Nanobody mutations against a Desulfosarcina cyclic nucleotide-binding domain

The site on this target, a cyclic nucleotide-binding domain-containing protein from Desulfosarcina, mixes nonpolar side chains with glutamates across helices and strands. A binder has to cover the greasy surface without stripping water from charged groups and leaving them unpaired.

Target sequence: MKEKAEGWEIHITEMDLFTGLDLNVMGEIADNACEEASYPGGTLIFNEGDTATALFILVHGTVELKIGGEKTVYRLNGQSDIFGWSSLVENGTYTATAVAASDIQAIKIDARKMNRVFNGHPAFGLTVYRRLSAVFNKRLSSIYHRFLSV

Starting nanobody sequence: QVQLVESGGGLVQAGGSLRLSCAASESTFFFYAIGWFRQAPGPEREFVATISLLGKRTYYRNSVKGRFTISRDNAKNTVYLQMNNMKPEDTAVYYCAATRPDDSTRPEDYDYWGQGTQVTVSS

Co-folded model of the target and the binder:
């Protein structure tokens, strides 16, 4: 069985979730659920096991995701990669520790506030969650293929 | 691909005001930093103003500070440049441009550009 995780993950970007959706609702999300966040290199953004309350769009810089203390499983390099996904899962906790590996700039999205916008626009919210499900299905399939290659 | 369309250019007398608009077709537009640049006769596009993701930070070329204001309306997917107390030296083609990462003053850091709108300030 392979134990290597570096470079094997399917990244999810804001384009994957939001492209082509209603501009007015996107504006409501931006105004009501989003804030800019900057973290110096070395900053601990969230810990594995913490209650997940926010997701992040990485605008610039590098973020490392670590499991079991210090094992890096993903390395995200700007350009709109999303991390902190567990915040969208009911009663979710973060499944990895996120650390700024360089100075970073991100958009922090409060998950409860974003879901409140979705409650006012259920077709929009359904589309976002369907897109999430599709990306997770691709991620799961990719993991299966890697295991079976042993 | 982001398509950007400028509007609001035209002729104005010195001391007058004009408002430029930059509209985008892409629903993720507010995840881009937006810059206004201008080109007078000559090879260089010069920085005028930028507005960050979500509209929280703005930067201005020193010669336009206090006269120009950049703003964005995320629900309308539009960025504005309000130009007051205009001078003949402001005459140029004005371009809006979009980039990630944030709020650069360098034209080469911008990935998407509009077609430009002419602004002429008569003395």
């Amino acid at each position: 069985m392979k134990e290597k995780a570096e470079g094997w993950e399917i990244h999810i970007t804001e384009m994957d979730l939001f492209t082509g959706l209603d501009l007015n609702v996107m504006g409501e999300i931006a105004d009501n659920a989003c804030e800019e966040a900057s973290y110096p290199g070395g900053t601990l953004i969230f810990n594995e096991g913490d209650t997940a309350t926010a997701l992040f769009i990485l605008v610039h810089g590098t973020v490392e995701l670590k499991i079991g203390g210090e094992k890096t499983v993903y390395r995200l390099n700007g350009q709109s990669d999303i991390f902190g996904w567990s915040s969208l899962v009911e009663n979710g906790t973060y499944t990895a520790t996120a650390v700024a590996a360089s100075d970073i700039q991100a958009i922090k999205i409060d998950a409860r506030k974003m879901n409140r916008v979705f409650n006012g626009h259920p077709a929009f919210g359904l589309t976002v969650y369907r897109r999430l499900s599709a990306v997770f299905n691709k991620r799961l399939s990719s993991i299966y293929h890697r295991f079976l290659s042993v | 691909q982001v398509q950007l369309v400028e509007s609001g250019g035209g002729l104005v007398q010195a001391g007058g005001s004009l408002r430029l608009s930059c509209a985008a077709s892409e629903s993720t537009f507010f995840f881009y930093a937006i810059g206004w640049f201008r080109q007078a006769p000559g090879p260089e596009r010069e920085f005028v103003a930028t507005i960050s993701l979500l509209g929280k930070r703005t930067y201005y070329r020193n010669s336009v500070k206090g006269r120009f204001t950049i703003s964005r309306d995320n629900a309308k997917n539009t960025v504005y440049l309000q130009m007051n107390n205009m001078k003949p030296e402001d005459t140029a083609v004005y371009y809006c441009a979009a980039t990630r990462p944030d709020d650069s003053t360098r034209p080469e850091d911008y990935d998407y550009w509009g077609q430009g709108t002419q602004v002429t300030v008569s003395s």

All structures here are computed, and every verdict on binding is a prediction from a modeled interface, not a measurement. Numbering is sequential along each chain and follows no antibody scheme.

At the start, the binder's CDR1 lies mainly against the target's helices, CDR2 meets the strand bearing target Glu36, and CDR3 reaches target Glu14, Ser80 and Gln105. Each candidate is made from the incumbent, the best design so far.

1. Leucine 54 to aspartate leaves the binder's predicted hold far looser than that of the starting design, which remains the incumbent. In CDR2, Leu54 rests against target Ala30, Cys34, Glu35 and Glu36. The candidate has no reliable pose, but aspartate plausibly sacrifices nonpolar contact while bringing negative charge to an acidic strand.

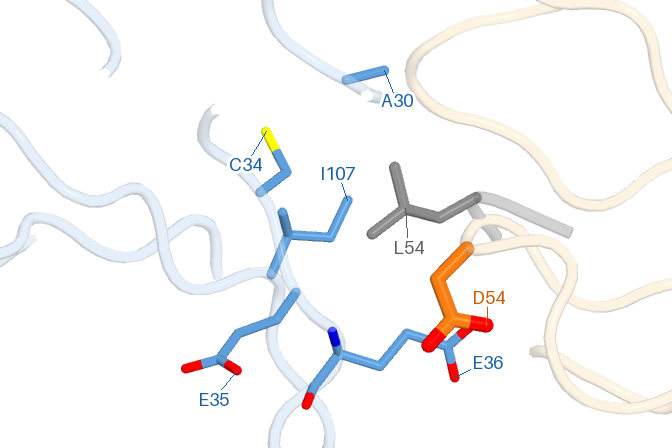
Leucine 54 to aspartate is overlaid on the earlier pose, with the old side chain gray, the new one orange, and target Ala30, Cys34, Glu35 and Glu36 blue. Here and below, any dashes link polar atoms that lie close in one sampled model; some don't hold up in repeat predictions, and the text doesn't count them.

2. Should phenylalanine 30 to tyrosine, leucine 53 to valine and arginine 57 to tyrosine be adopted, the target is expected to be held far more weakly. In the incumbent, Phe30 touches target Met26 and Ala30, Leu53 covers target Val59 and Ile107, and Arg57 forms a salt bridge with target Glu36. Losing that charge pair may matter, but the candidate cannot be placed with confidence, and no mutation can be singled out.

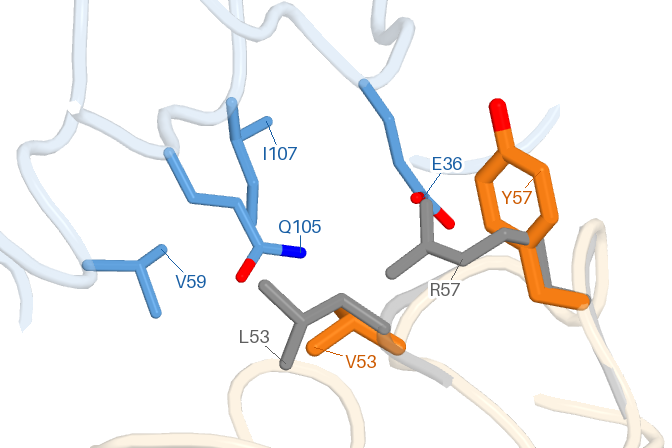
Arginine 57 to tyrosine and leucine 53 to valine are overlaid near target Glu36, Val59 and Ile107.

3. If lysine 56 to arginine is engineered into this binder, the target is predicted to find it a tighter partner. Lys56 in CDR2 simply leans on target Glu36, whereas Arg56 hydrogen-bonds to the backbone of target Ala30 and Cys34. Its broad guanidinium group seems well suited to bridging carbonyls. Binder Arg100 gains contact with target Val59, while binder Ser27 loses target Gly20 and Leu21, and binder Phe31 loses target Met26. This candidate becomes the incumbent.

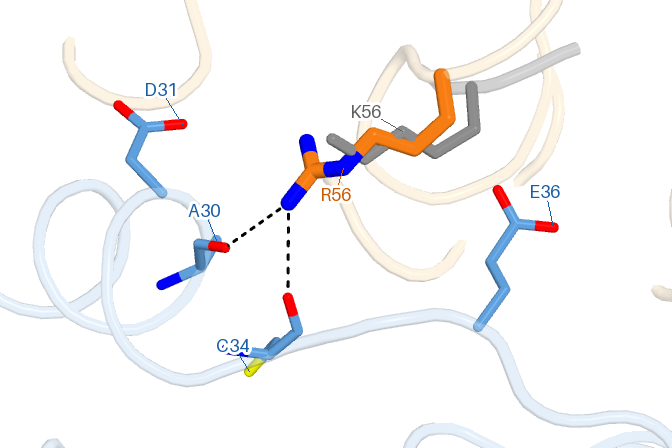
Lysine 56 to arginine appears with target Ala30, Asp31, Cys34 and Glu36.

4. Phenylalanine 31 to leucine probably leaves modeled binding about as tight as before. Either CDR1 side chain lies against target Glu14, Ile57 and Ile107, suggesting that an aromatic ring is dispensable here. Binder Arg56 loses its bond to target Ala30, and binder Arg100 its contact with target Val59. The incumbent keeps Phe31.

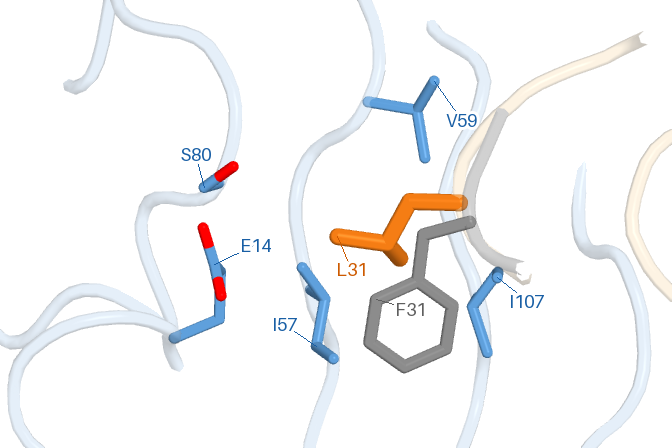
Phenylalanine 31 to leucine appears with target Glu14, Ile57 and Ile107.

5. With phenylalanine 31 to glutamine, leucine 53 to alanine and aspartate 102 to serine, the predicted hold loosens greatly. The incumbent's Phe31 covers target Ile57 and Ile107, while its Leu53 and Asp102 sit by target Glu36. Removing Asp102 should ease charge repulsion, so the nonpolar surface lost at 31 and 53 may outweigh that relief. No dependable pose is available to check this.

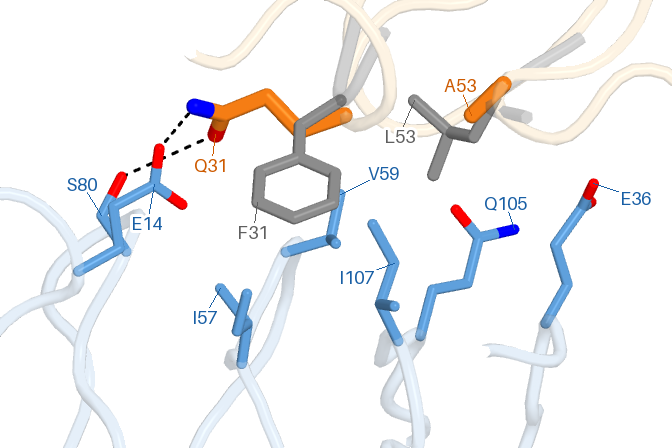
Phenylalanine 31 to glutamine and leucine 53 to alanine appear with target Glu14, Glu36, Ile57 and Ile107.

6. Arginine 56 to leucine, threonine 58 to arginine and aspartate 102 to asparagine leave the computed hold far looser than the incumbent's. Leucine cannot reproduce the side-chain hydrogen bonds from Arg56 to target Ala30 and Cys34, a likely cost. Binder Thr58 has no steady contact to lose, and Asn102 removes a charge near target Glu36. The candidate's placement is uncertain, as is each mutation's share.

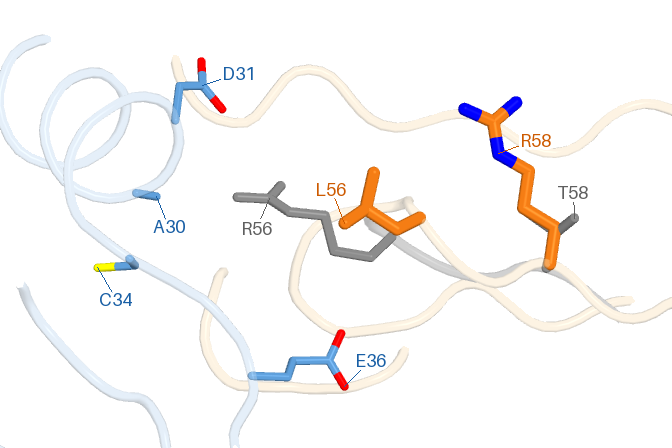
Arginine 56 to leucine and threonine 58 to arginine are overlaid with target Ala30, Cys34 and Glu36.

7. Should threonine 28 to isoleucine and leucine 53 to tryptophan be adopted, the target is predicted to be held more weakly. Binder Thr28 touches target Glu14, and binder Leu53 touches target Glu36. Isoleucine removes a hydroxyl near a charge and tryptophan may crowd the strands, but without a trustworthy pose both explanations are conjecture.

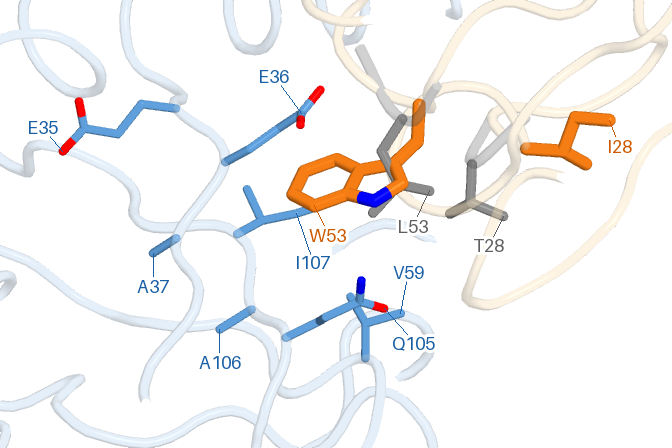
Leucine 53 to tryptophan and threonine 28 to isoleucine appear with target Glu36, Val59, Gln105 and Ile107.

8. If arginine 100 to leucine is introduced, the target is expected to find the binder a looser partner. In CDR3, Arg100 forms a salt bridge with target Glu14, hydrogen-bonds to Ser80 and lies along Val59. Leucine keeps target Val59 and reaches Gln79 but gives up the polar interactions, which likely explains the decline. Binder Arg56 also loses its bond to target Ala30.

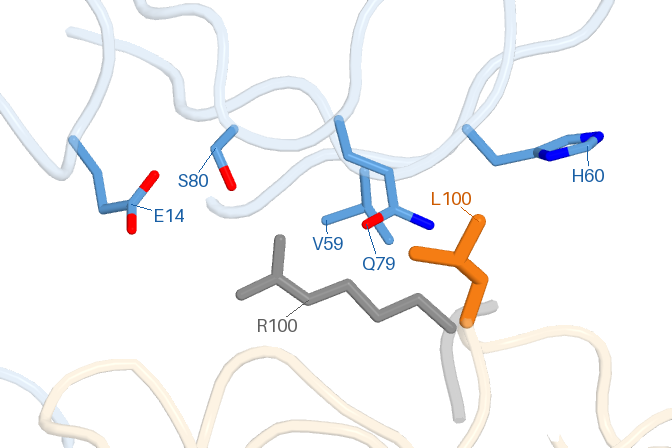
Arginine 100 to leucine appears with target Glu14, Val59, Gln79 and Ser80.

9. Phenylalanine 31 to leucine, leucine 53 to threonine and arginine 56 to phenylalanine probably leave modeled binding much less tight. Leu31 is tolerated alone, so suspicion falls on CDR2. There, threonine shortens the side chain beside target Glu36, and a phenyl ring cannot donate hydrogen bonds to target Ala30 and Cys34. No convincing pose emerges.

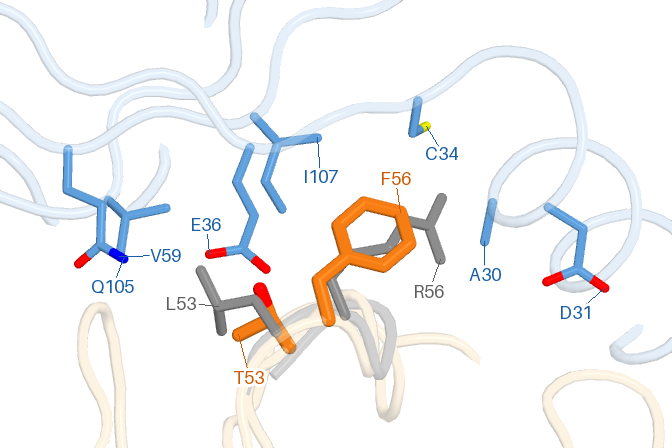
Arginine 56 to phenylalanine and leucine 53 to threonine are overlaid near target Ala30, Cys34, Glu36 and Val59.

10. With serine 27 to glutamine, the predicted hold is essentially unchanged. Ser27 in CDR1 hydrogen-bonds to the backbone of target Phe18, while Gln27 finds no lasting partner. Binder Arg56 gains packing and a backbone hydrogen bond with target Glu36, so the lost bond may be either minor or offset. Ser27 stays.

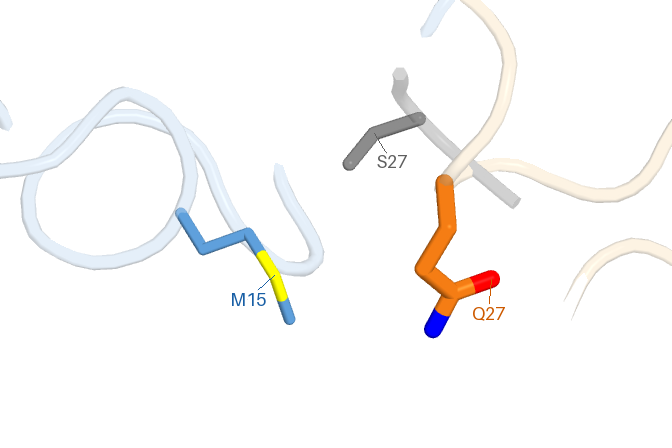
Serine 27 to glutamine appears with target Met15, the old binder overlaid on the new pose.

11. Serine 52 to glycine and leucine 53 to serine leave the computed hold looser than the incumbent's. Ser52 hydrogen-bonds to target Glu36 and Leu53 presses against it, but their replacements only graze it. Binder Arg100 and Pro101 also lose target Val59 and His60, respectively. Renewed CDR1 contacts with target Gly20 and Met26 apparently cannot make up for the thinner CDR2 surface.

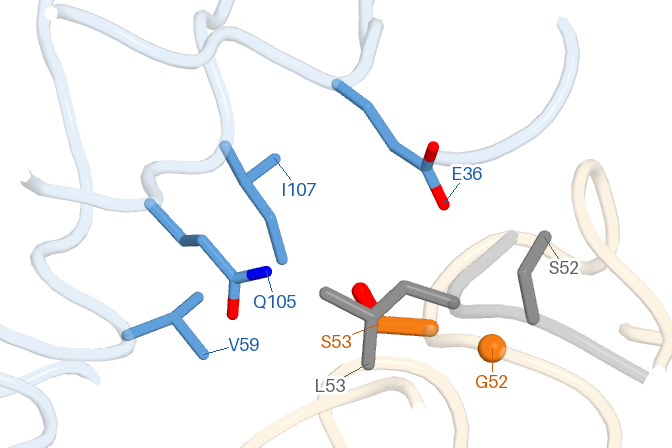
Leucine 53 to serine and serine 52 to glycine appear with target Glu36, Val59 and Ile107.

12. Should phenylalanine 30 to tyrosine be adopted alone, the target is expected to be held more weakly. The ring keeps target Met26 and Ala30 and adds Gly27. Binder Phe31 regains target Met26, while framework Asn74 loses target Ala30. A hydroxyl may be costly to bury against this helix, but the contacts do not clearly explain the result.

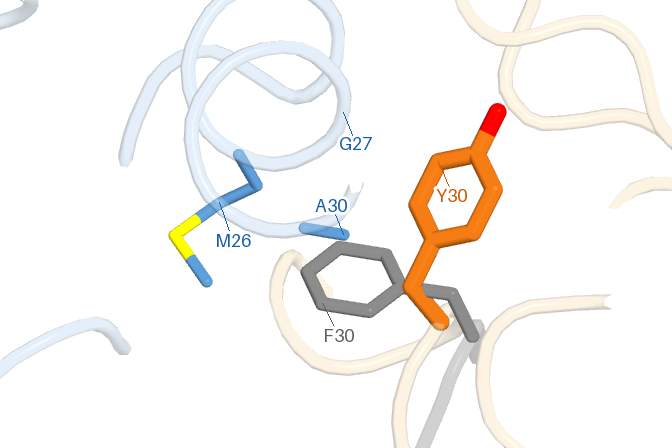
Phenylalanine 30 to tyrosine appears with target Met26, Gly27 and Ala30.

13. If threonine 28 to glycine and phenylalanine 29 to tryptophan are built in, the target is predicted to find the binder a tighter partner. Phe29 has no stable contact, whereas Trp29 reaches target Glu14, Met26, Ile29, Ile57 and Ile109, a largely nonpolar patch spanning helix and strands. Gly28 gives up threonine's contact with target Glu14 and only brushes Leu23 and Met26, though its flexibility may help the loop turn. Binder Phe30 loses target Met26 and Ala30, and binder Phe31 loses target Glu14. In CDR2, Leu53 gains target Ile107, and Gly55 and Arg56 gain backbone hydrogen bonds to target Glu36. Both mutations enter the incumbent, their contributions unseparated.

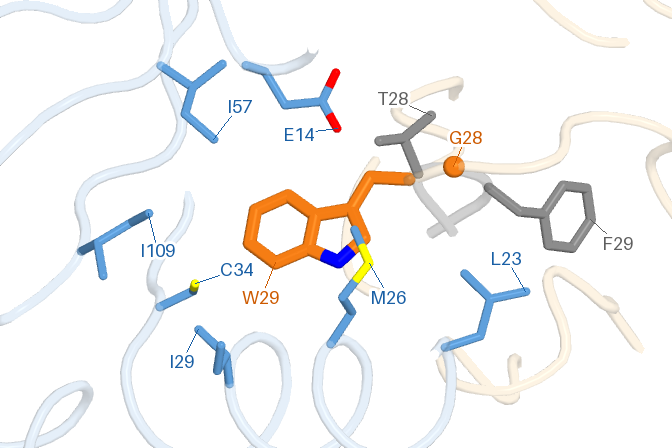
Phenylalanine 29 to tryptophan and threonine 28 to glycine appear with target Met26, Ile29, Ile57 and Ile109.

14. Serine 27 to arginine, arginine 100 to valine and aspartate 103 to arginine probably leave modeled binding far less tight. In the incumbent, Ser27 skims target Leu23, Arg100 rests on target Val59, and Asp103 has no consistent partner. The candidate has no credible pose, so the cause is unresolved, although extra positive charge does not appear sufficient for this acidic site.

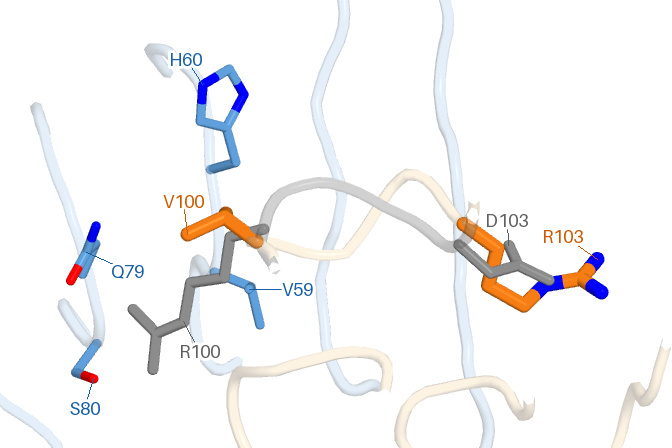
Arginine 100 to valine and aspartate 103 to arginine are overlaid with target Val59, His60, Gln79 and Ser80.

15. With leucine 53 to phenylalanine and arginine 100 to valine, the predicted hold loosens. Phe53 keeps leucine's contacts with target Glu36, Val59 and Ile107 and adds Gln105. Val100 keeps target Val59 and adds His60. However, binder Trp29 loses target Ile57 and Ile109, so the local gains may come at the price of a less well seated CDR1.

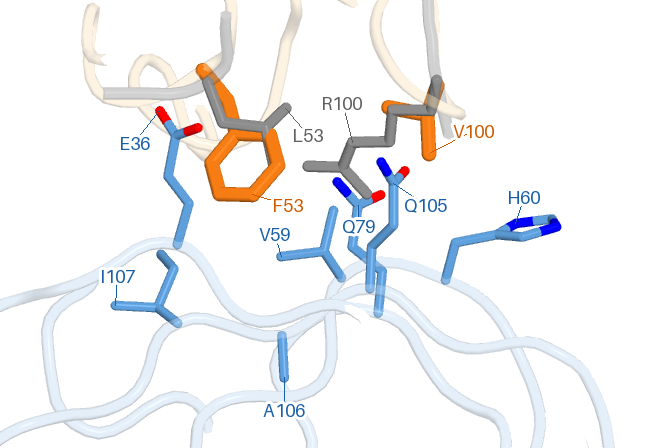
Leucine 53 to phenylalanine and arginine 100 to valine appear with target Glu36, Val59, His60 and Gln105.

16. Arginine 100 to valine, aspartate 102 to asparagine and serine 104 to alanine leave the computed hold far looser than the incumbent's. Val100 retains target Val59 and adds Gln79. Asn102 still meets target Gln105, now with a backbone hydrogen bond, and binder position 104 stays unengaged. Binder Phe30 regains target Met26, but Trp29 loses target Glu14, Ile29 and Ile57, suggesting that CDR3 mutations can unsettle the tryptophan.

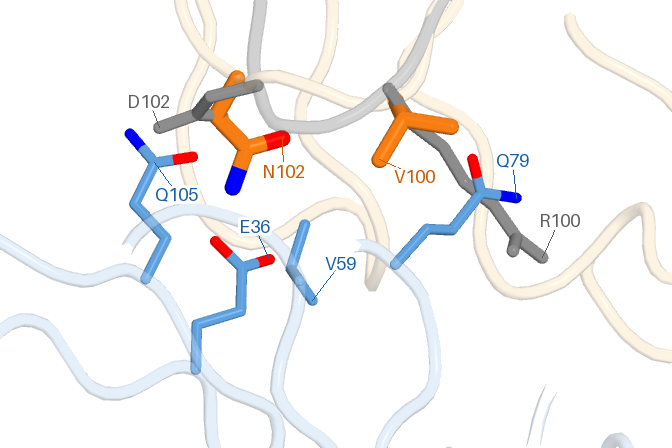
Arginine 100 to valine and aspartate 102 to asparagine appear with target Val59, Gln79 and Gln105, the old binder overlaid on the new pose.

17. Should phenylalanine 31 to leucine, leucine 53 to phenylalanine and aspartate 102 to glycine be adopted, the target is predicted to be held more tightly. Leu31 keeps target Ile107 and trades Ile57 for Glu14. Phe53 retains target Glu36, Val59 and Ile107 while spreading onto Gln105 and Ala106. Gly102 surrenders a hydrogen bond and most contact with target Gln105, perhaps making room for the ring while removing an acid from an acidic neighborhood. The gain belongs to the combination, which becomes the incumbent.

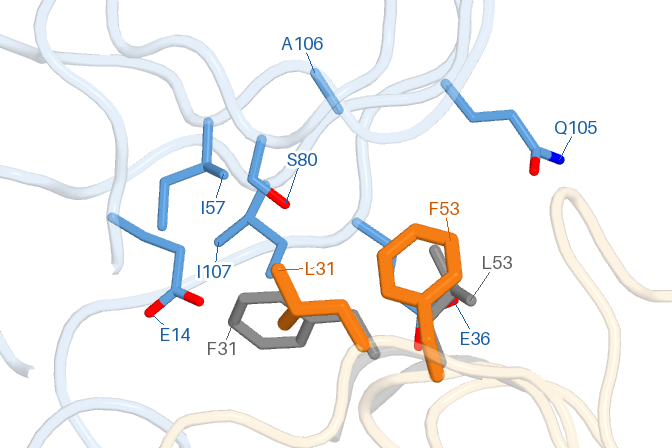
Leucine 53 to phenylalanine and phenylalanine 31 to leucine appear with target Glu14, Glu36, Gln105, Ala106 and Ile107.

18. If tryptophan 29 to phenylalanine is introduced, the target is expected to find the binder a far looser partner. Trp29 nestles among target Met26, Ile29, Cys34, Ile57 and Ile107, while Phe29 makes no persistent contact. Binder Phe30 picks up target Met26 and Ile107 without repairing the loss. Because Gly28 remains, this reversal isolates the tryptophan, whose larger ring presumably fills the patch better. Trp29 stays.

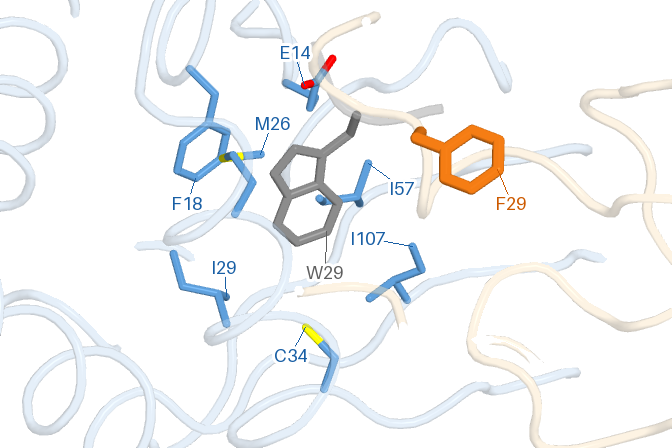
Tryptophan 29 to phenylalanine appears with target Met26, Ile29, Cys34, Ile57 and Ile107.

The best design overall is candidate 17. It carries threonine 28 to glycine, phenylalanine 29 to tryptophan, phenylalanine 31 to leucine, leucine 53 to phenylalanine, lysine 56 to arginine and aspartate 102 to glycine. Its predicted binding is far better than the starting design's, with moderate confidence in the modeled interface.

Final sequence: QVQLVESGGGLVQAGGSLRLSCAASESGWFLYAIGWFRQAPGPEREFVATISFLGRRTYYRNSVKGRFTISRDNAKNTVYLQMNNMKPEDTAVYYCAATRPGDSTRPEDYDYWGQGTQVTVSS

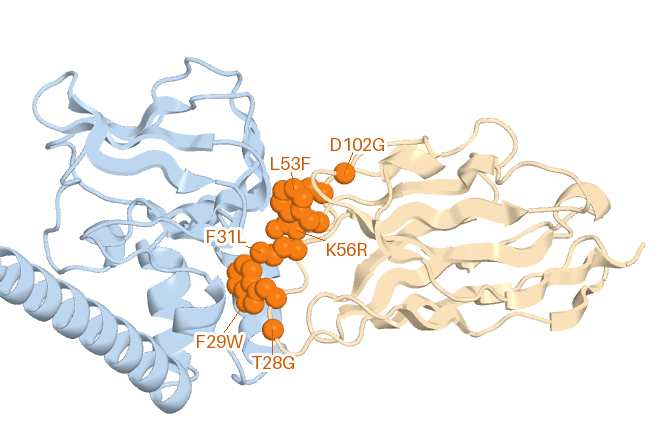
The whole final complex shows the target in pale blue and the binder in pale orange, with side chains that differ from the start as orange spheres.

The predictions favor a binder with tryptophan at 29, covering the nonpolar patch around target Met26, Ile29 and Ile57. They also favor hydrophobic side chains around target Ile107: leucine or phenylalanine at binder position 31, leucine at 54, and phenylalanine at 53 when accompanied by Leu31 and Gly102. The glycines at 28 and 102 are supported only in combination.

The favored polar contacts center on target Glu36, which is met by binder Ser52, Arg57 and backbone hydrogen bonds from positions 54 to 56. Arginine is preferred at binder position 56, for the backbone of target Ala30 and Cys34, and at 100, for target Val59 and Ser80. The predictions argue against aspartate at binder position 54, tyrosine at 30, phenylalanine at 29 and aliphatic replacements for Arg100. Small residues or tryptophan at 53 and nonpolar residues at 56 also look unfavorable, though that evidence comes only from combined mutations.